Designing a nanobody against YybR

The binder covers a mostly helical surface of YybR, a putative helix-turn-helix transcriptional regulator from Pseudomonadota, where nonpolar side chains lie among polar and charged ones. Every structure here is computed, and every verdict on binding is inferred from those structures rather than measured.

Target sequence: MARRDAAEKLIADWGRGNVLAAECPSRAVLGHLTSRWGTLVMVALATGPHRFAQLRRRIGGVSERMLSQVLKDLEADGFVLREARAVVPPHVDYSLTPLGEEAAVHVIALVGWIEENLPRIPHARADAAGTAV

Starting nanobody: QVQLVESGGGLVQAGGSLRLSCVVSGSNLFVYNVGWYRQAPGKQRELVAAITVTDKTNYVDSVKGRFTISKDNAKKTVYLQMNSLKPEDTADYFCNLTAVLGLGEEVWGQGTQVTVSS

Here is the predicted structure of the unmutated complex.
């Protein structure tokens, strides 16, 4: 009896949208977190604050334009905090907000699962075997 | 700088229990696979228990059913609950962080001594 009531309350709390529907607003947020650069920014910032140049160096292959756009999207979603430090010399730090850290737990778990299971993923094994020229 | 502080060691009688804690500062715990290791006098350091970023756990056979590893990402703390302690569990216990995805260097704590008297 109590277990059924708790499950009903939980479902009601989660029943705000349908991510499979084309108009669901959660799709935009999902797209930001699961995009190539969005995922990698969340991963990099999971370890602490970074300046823009540090992120660009750490995330191989990202352009300044792409990185700037991703950071704006993640900031607008409330996952990333941009702080202009009033110090000498001045600089800008990017970090995860408390909400961003909650989201990053799931991002790290997904990417960590991929790393743990790489030998079982045929595409990753084929790429490793095919890198010898 | 990522730092580890272990605590909870001490002297306990056989059959007793201890709870070890490993507190992480300077980074988020959720980017690490975590291991508890132990080293008895004259022996090599050995893995005792591990918990991954996906919460998968592993134990050495000699502690299965007696020890439980857990973590609290919000408190940045990893625990080792040690029950039914035996004299052969006497060792220095060390927490180890291994960052996933190349996100950082391996980090060791200084250890906490566990002594189990018969």
């Amino acid at each position: 009896m109590a277990r059924r009531d708790a499950a009903e309350k939980l479902i009601a709390d989660w029943g705000r949208g349908n991510v499979l529907a084309a108009e669901c607003p959660s799709r935009a947020v999902l797209g930001h977190l699961t995009s190539r650069w969005g995922t990698l920014v969340m991963v990099a910032l999971a370890t602490g604050p970074h300046r823009f140049a540090q992120l660009r160096r750490r995330i191989g292959g990202v352009s300044e334009r792409m990185l700037s756009q991703v950071l704006k999207d993640l900031e607008a979603d409330g996952f990333v905090l941009r702080e202009a430090r009033a110090v000498v010399p001045p600089h800008v730090d990017y970090s995860l907000t408390p909400l961003g850290e909650e989201a990053a737990v799931h991002v790290i778990a997904l990417v960590g699962w991929i790393e743990e299971n790489l030998p079982r993923i045929p595409h990753a094994r084929a790429d490793a075997a095919g890198t010898a020229v | 700088q990522v730092q580890l502080v272990e605590s909870g060691g001490g002297l306990v009688q056989a059959g007793g229990s201890l709870r070890l804690s490993c507190v992480v500062s300077g980074s988020n715990l959720f980017v690490y696979n975590v291991g508890w290791y132990r080293q008895a006098p004259g022996k090599q350091r050995e893995l005792v228990a591990a918990i991954t970023v996906t919460d998968k756990t592993n134990y050495v056979d000699s502690v299965k059913g007696r020890f439980t590893i857990s973590k609290d990402n919000a408190k940045k703390t990893v625990y080792l609950q040690m029950n039914s302690l035996k004299p052969e569990d006497t060792a220095d216990y060390f927490c180890n962080l291994t960052a996933v995805l190349g996100l950082g260097e391996e980090v060791w704590g200084q250890g906490t001594q566990v002594t189990v008297s018969s």

Numbering runs sequentially along each chain, not by an antibody scheme. At the start, the binder's CDR1 lies around the target's Ala46 and Thr47, CDR2 reaches from Ile108 to Glu116, and CDR3 spans Val43, Arg58, Val111 and Glu115. Changes are always in the binder, and each candidate is built on the current lead, initially this starting design.

We begin with N28R/L103P. The binder's Asn28 hydrogen-bonds to the backbone of target Ala46, while Leu103 rests on target Val43 and Thr47 and bonds through its backbone to Arg58. Modelled against the target, this variant shows a loss in affinity. No reliable binding arrangement emerges. Arginine may be too long for the short backbone contact, and proline lacks a backbone NH and restricts the loop.

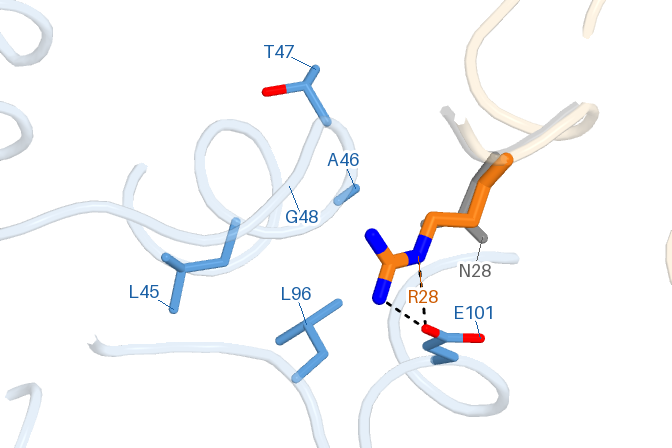
N28R near target Ala46, Thr47 and Glu101, with the old side chain gray, the new one orange and target residues blue. The close-ups each come from a single predicted structure, whose polar contacts are dashed; the text counts only contacts that most of the models share.

In T52V/L101Y, the binder's Thr52 starts out hydrogen-bonded to target Glu116, and Leu101 lies against target Val111 and Glu115. This variant is predicted to be a weaker binder than the current lead. Its placement is uncertain, but valine cannot supply threonine's hydroxyl, and tyrosine may fit poorly in leucine's space.

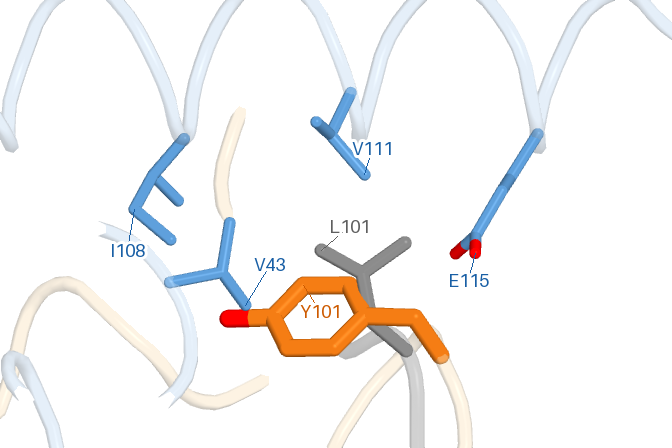
L101Y with target Val43, Ile108, Val111 and Glu115.

Next is V31P/N58K. The binder's Val31 touches target Ala46, Thr47 and Ile108, while Asn58 has no lasting contact. With these changes, the modelled complex seems more tightly bound, and it becomes the current lead. Pro31 keeps valine's partners, and Lys58 stays clear of the target. Nearby, binder Ser27 gains a hydrogen bond to the Thr47 backbone, Asn28 bonds to target Glu101, and Tyr32 meets Thr47, although Phe30 leaves Glu101 and Leu103 leaves Thr47. Proline may hold CDR1 in a useful shape, but the two changes are not separated.

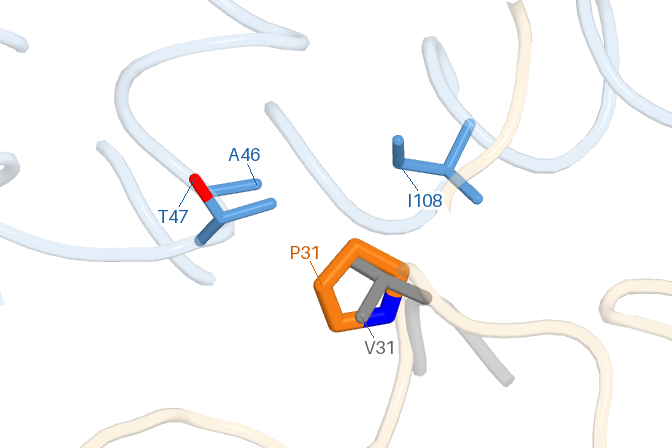
V31P with target Ala46, Thr47 and Ile108.

K56E/G102R alters binder Lys56, which grazes target Glu116, and Gly102, which grazes target Glu115. Set against the current lead, this variant is predicted to bind much more weakly. It finds no dependable position. Glu56 may be repelled by Glu116, and a long, charged side chain may not suit position 102.

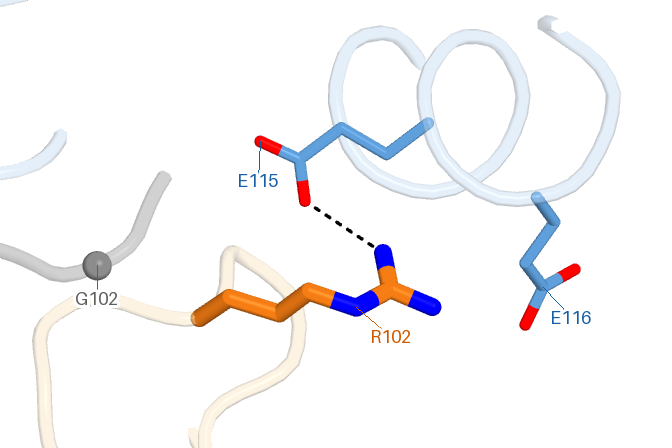
G102R with target Glu115 and Glu116.

Consider N28Y/L101K. Binder Asn28 now bonds to both the Ala46 backbone and Glu101 of the target, and binder Leu101 adds a backbone bond with Glu115 to its packing. The calculation gives a large loss in affinity. The complex is poorly defined. Tyrosine probably cannot copy asparagine's compact bonding, and lysine would bring charge against the target's nonpolar Val111.

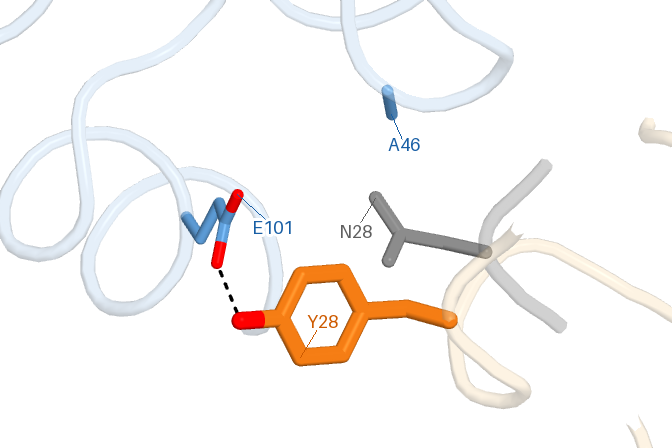
N28Y with target Ala46 and Glu101.

N28H/L101I replaces the same two binder residues, with the same starting contacts. The variant is expected to be a weaker binder than the current lead. His28 retains a bond to target Glu101 but loses the Ala46 backbone. Ile101 still touches Val111 and Glu115, without the backbone bond. A new salt bridge from binder Glu105 to target Arg58 apparently does not compensate, suggesting that exact geometry matters.

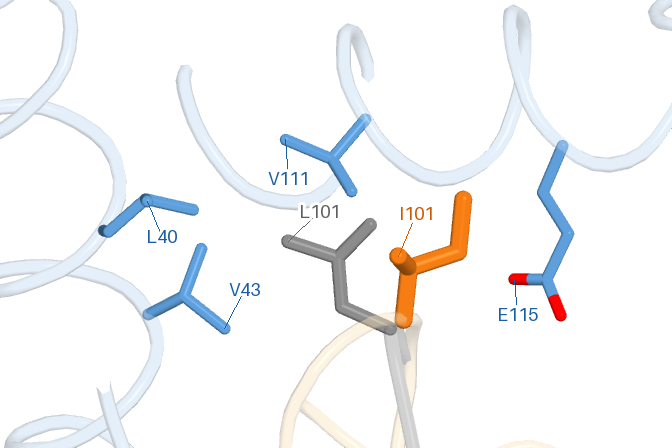
L101I with target Leu40, Val43, Val111 and Glu115.

In S27T/N33F, binder Ser27 begins bonded to the backbone of target Thr47, and Asn33 only brushes Glu115. With this pair, the predicted complex seems more loosely bound. Thr27 preserves the bond, and Phe33 finds no steady partner. In CDR3, Val100 loses target Val111 and Leu101 loses its bond to Glu115, so the added bulk may act indirectly by shifting that loop.

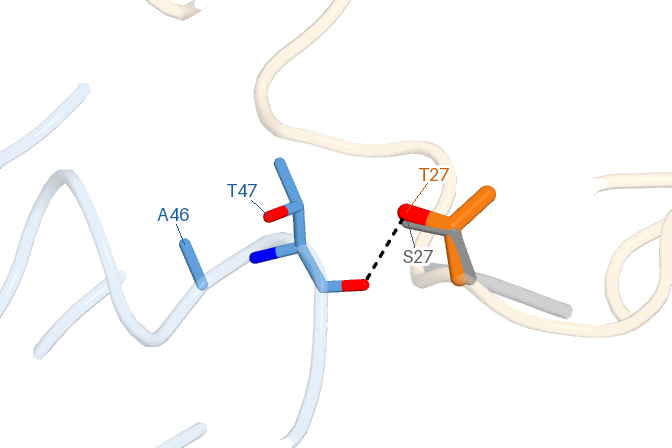
S27T with target Ala46 and Thr47.

P31R/G104I changes binder Pro31, seated on target Ala46, Thr47 and Ile108, and Gly104, at the fringe of target Arg58. Compared with the current lead, it is a far weaker binder in the prediction. No trustworthy arrangement results. Arginine may crowd a small, mostly nonpolar seat, and isoleucine may prevent a bend that glycine allows.

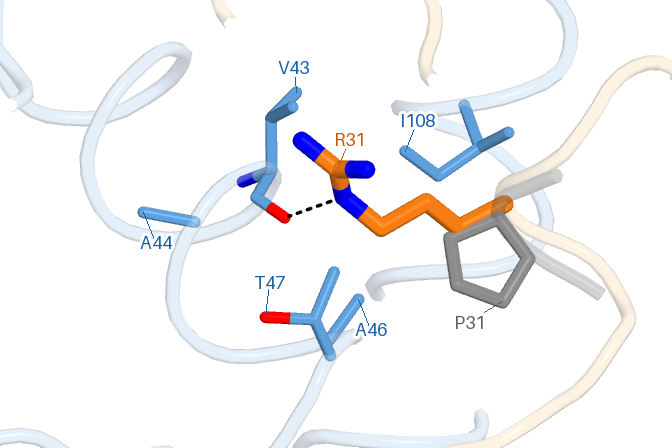
P31R with target Val43, Ala44, Ala46, Thr47 and Ile108.

Now take S27D/L103F. Binder Ser27 bonds to the target's Thr47 backbone, and Leu103 contacts Val43, Ala44 and Arg58, with a backbone bond to the last. Modelled against the target, the variant shows essentially no change in affinity, and the lead stays. Phe103 reaches Leu40 and Ile59 as well as Val43 and Arg58, but drops Ala44 and the bond. Asp27 merely touches Thr47, and binder Asn28 loses its Ala46 bond. New packing may be offsetting lost hydrogen bonds.

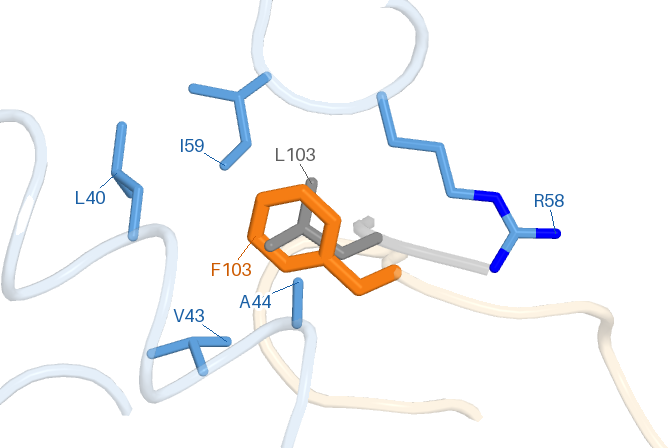
L103F with target Leu40, Val43, Ala44, Arg58 and Ile59.

P31G/L101E replaces the binder's proline on target Ala46, Thr47 and Ile108, and its leucine on Val111 and Glu115. This variant is computed to be a much weaker binder than the current lead. Its position on the target is unresolved. Glycine gives up packing and rigidity, and glutamate would probably be repelled by Glu115.

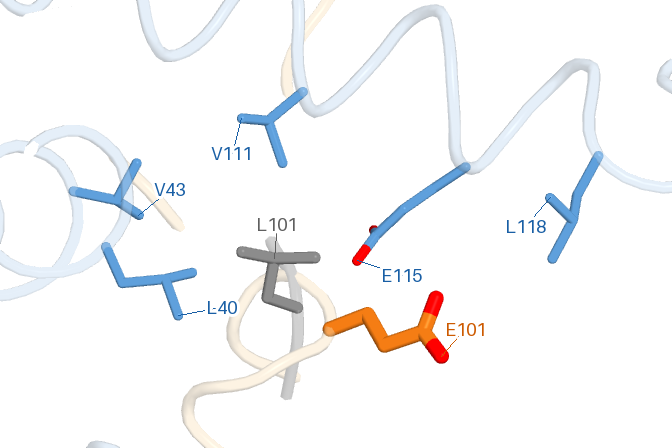
L101E with target Leu40, Val43, Val111, Glu115 and Leu118.

In A99R/V100N, binder Ala99 starts in faint contact with target Thr47, and Val100 lies on Ile108 and Val111. With these changes, the modelled complex seems more loosely bound. New contacts cannot be assigned with confidence. Both replacements bring polar groups to a largely nonpolar surface, where shedding water is likely to be costly.

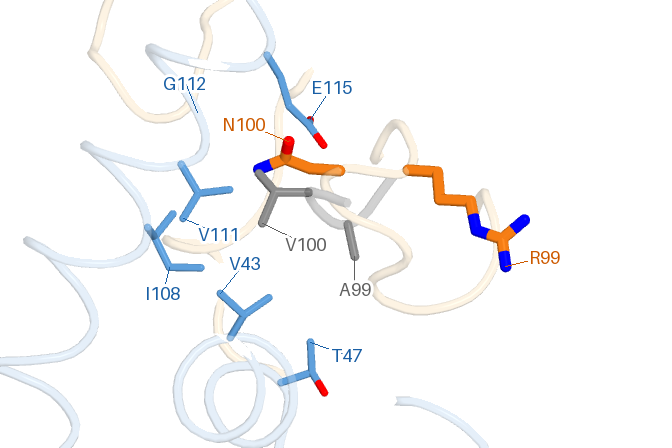
A99R and V100N with target Val43, Thr47, Ile108 and Val111.

A99L/G102F changes two small binder residues, Ala99 at the edge of target Thr47 and Gly102 at the edge of Glu115. Set against the current lead, the variant is predicted to bind far more strongly, and it takes over as lead. Leu99 covers target Val43 and Thr47, and Phe102 settles among Leu40, Val43, Ala44, Ile59 and Arg58. Binder Val100, Leu101 and Glu105 gain contact with Val43, Leu40 and Arg58 respectively, while Asn28 loses its bond to target Glu101 and Thr54 leaves Trp113. Burying this hydrophobic patch probably explains the gain, though neither change is tested alone.

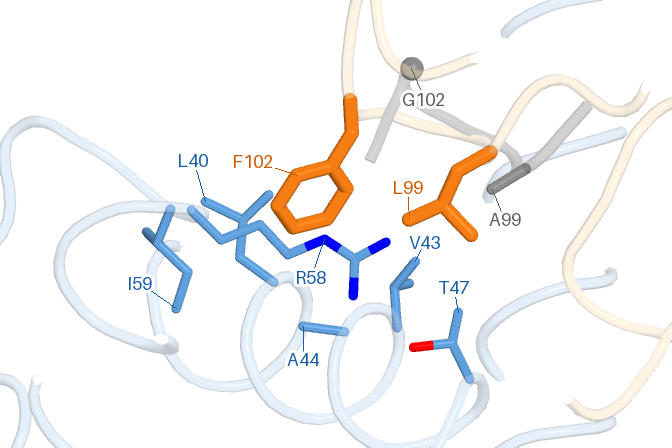
A99L and G102F with target Leu40, Val43, Ala44, Thr47, Arg58 and Ile59.

Y32N/T54K concerns binder Tyr32, which leans on target Thr47, and Thr54, which fits against Ala109, Gly112 and Glu116 and hydrogen-bonds to that glutamate. The predicted result is a large loss in affinity. No convincing complex forms in the model. Asparagine lacks the ring's packing surface, and lysine, despite its complementary charge, may be too long for a site so close to the helix.

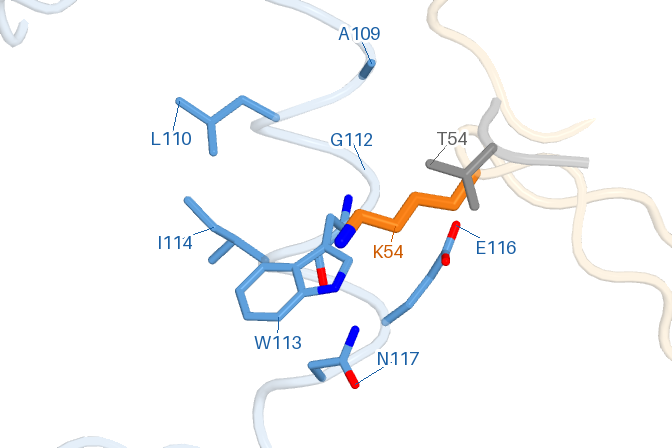
Y32N/T54K laid onto the earlier design's pose, showing T54K with target Ala109, Gly112, Trp113 and Glu116.

N28D/T54I replaces binder Asn28, bonded to the target's Ala46 backbone, and again Thr54, bonded to Glu116. This variant is expected to be a far weaker binder than the current lead. Asp28 has no stable contact, binder Ser27 loses its bond, and Phe30 leaves target Ala46 and Ala104. Ile54 keeps threonine's packing and adds Trp113, but cannot hydrogen-bond. Binder Lys58 gains a salt bridge to Glu116 and Val100 reaches Glu115, yet the lost hydrogen bonds and loosened CDR1 seem to count for more.

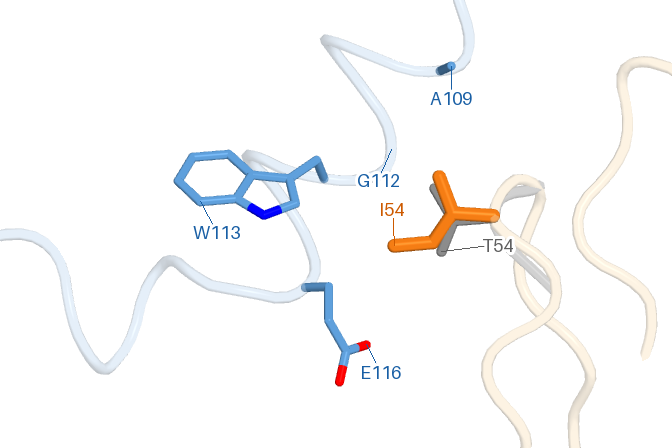
T54I with target Ala109, Gly112, Trp113 and Glu116.

In F30Y/V100P, binder Phe30 begins against target Ala46, Ala104, Val105 and Ile108, and Val100 against Val43, Ile108 and Val111. With this pair, the computed complex seems more tightly bound, and it becomes the current lead. Tyr30 keeps the ring's contacts except Ala104, while Pro100 only skims Val43, Val111 and Glu115. The contacts do not explain the gain, although proline might usefully stiffen CDR3.

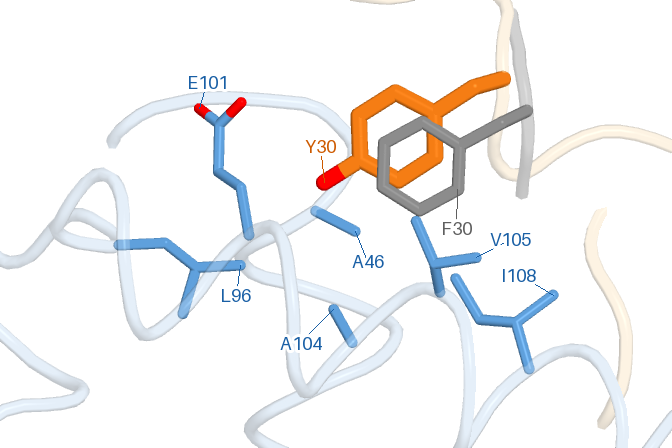
F30Y with target Ala46, Glu101, Ala104, Val105 and Ile108.

P31S/F102Y alters binder Pro31, now on target Ala46 and Thr47, and Phe102, in the patch around Leu40 and Ile59. Against the current lead, this variant is predicted to be a much weaker binder. It has no well-defined placement. Serine may loosen CDR1, and tyrosine may bury a hydroxyl with no partner.

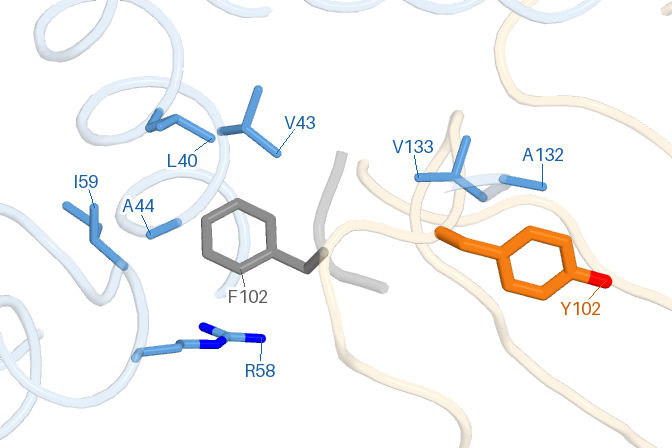
P31S/F102Y laid onto the earlier design's pose, showing F102Y with target Leu40, Val43, Ala44, Arg58 and Ile59.

Then comes N28G/Y30F. Binder Asn28 bonds to the backbones of target Ala46 and Thr47, and Tyr30 contacts Ala46, Val105 and Ile108. Modelled against the target, the variant shows a loss in affinity. Gly28 makes no lasting contact, Phe30 keeps only Val105 and Ile108, and binder Ser27 loses its bond. CDR1 seems to lose its hold on Ala46 and Thr47, but the pairing leaves the value of the tyrosine hydroxyl unsettled.

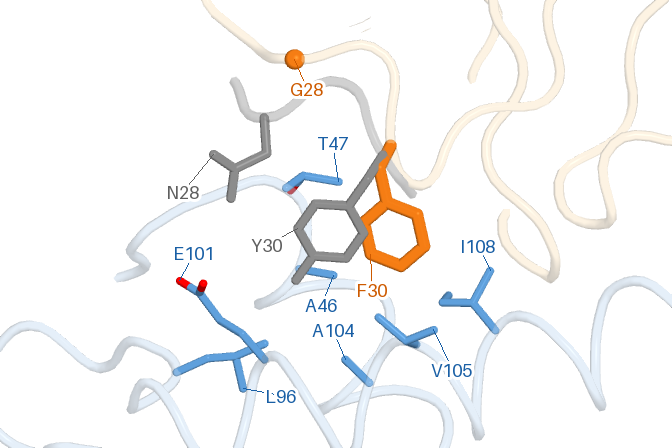
N28G and Y30F with target Ala46, Thr47, Val105 and Ile108.

The best design overall carries F30Y/V31P/N58K/A99L/V100P/G102F. It is predicted to bind far more strongly than the starting nanobody, with a confidently modelled interface.

Final sequence: QVQLVESGGGLVQAGGSLRLSCVVSGSNLYPYNVGWYRQAPGKQRELVAAITVTDKTKYVDSVKGRFTISKDNAKKTVYLQMNSLKPEDTADYFCNLTLPLFLGEEVWGQGTQVTVSS

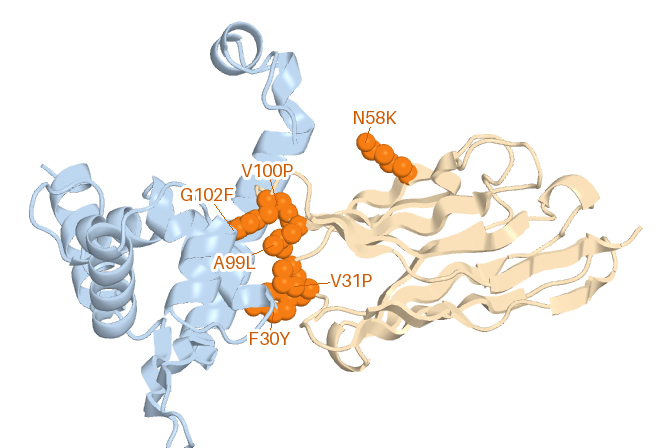
The whole final complex, with the target pale blue, the binder pale orange and side chains that differ from the start as orange spheres.

What does this target want? Since the changes come in pairs, preferences at single positions remain inferences. In CDR3, the predictions favor nonpolar side chains: Phe102 in the target's Leu40, Val43, Ala44 and Ile59 patch, Leu99 over Val43 and Thr47, and Leu101 against Leu40 and Val111. Pro100 is accommodated, and binder Glu105 pairs with target Arg58.

In CDR1, they favor small polar Ser27 and Asn28 for bonding to the target backbone at Ala46 and Thr47, an aromatic ring at 30 against Val105 and Ile108, compact Pro31, and Tyr32 on Thr47. In CDR2, they favor Val53 on target Ile108, with the hydroxyls of Thr52 and Thr54 bonded to Glu116.

The predictions disfavor charged or polar replacements at binder positions 99 to 102, acidic residues facing target Glu115 and Glu116, and removal of those threonine hydroxyls. Every candidate that replaces Asn28, Pro31 or Leu101 is predicted to bind more weakly, so these are best left in place.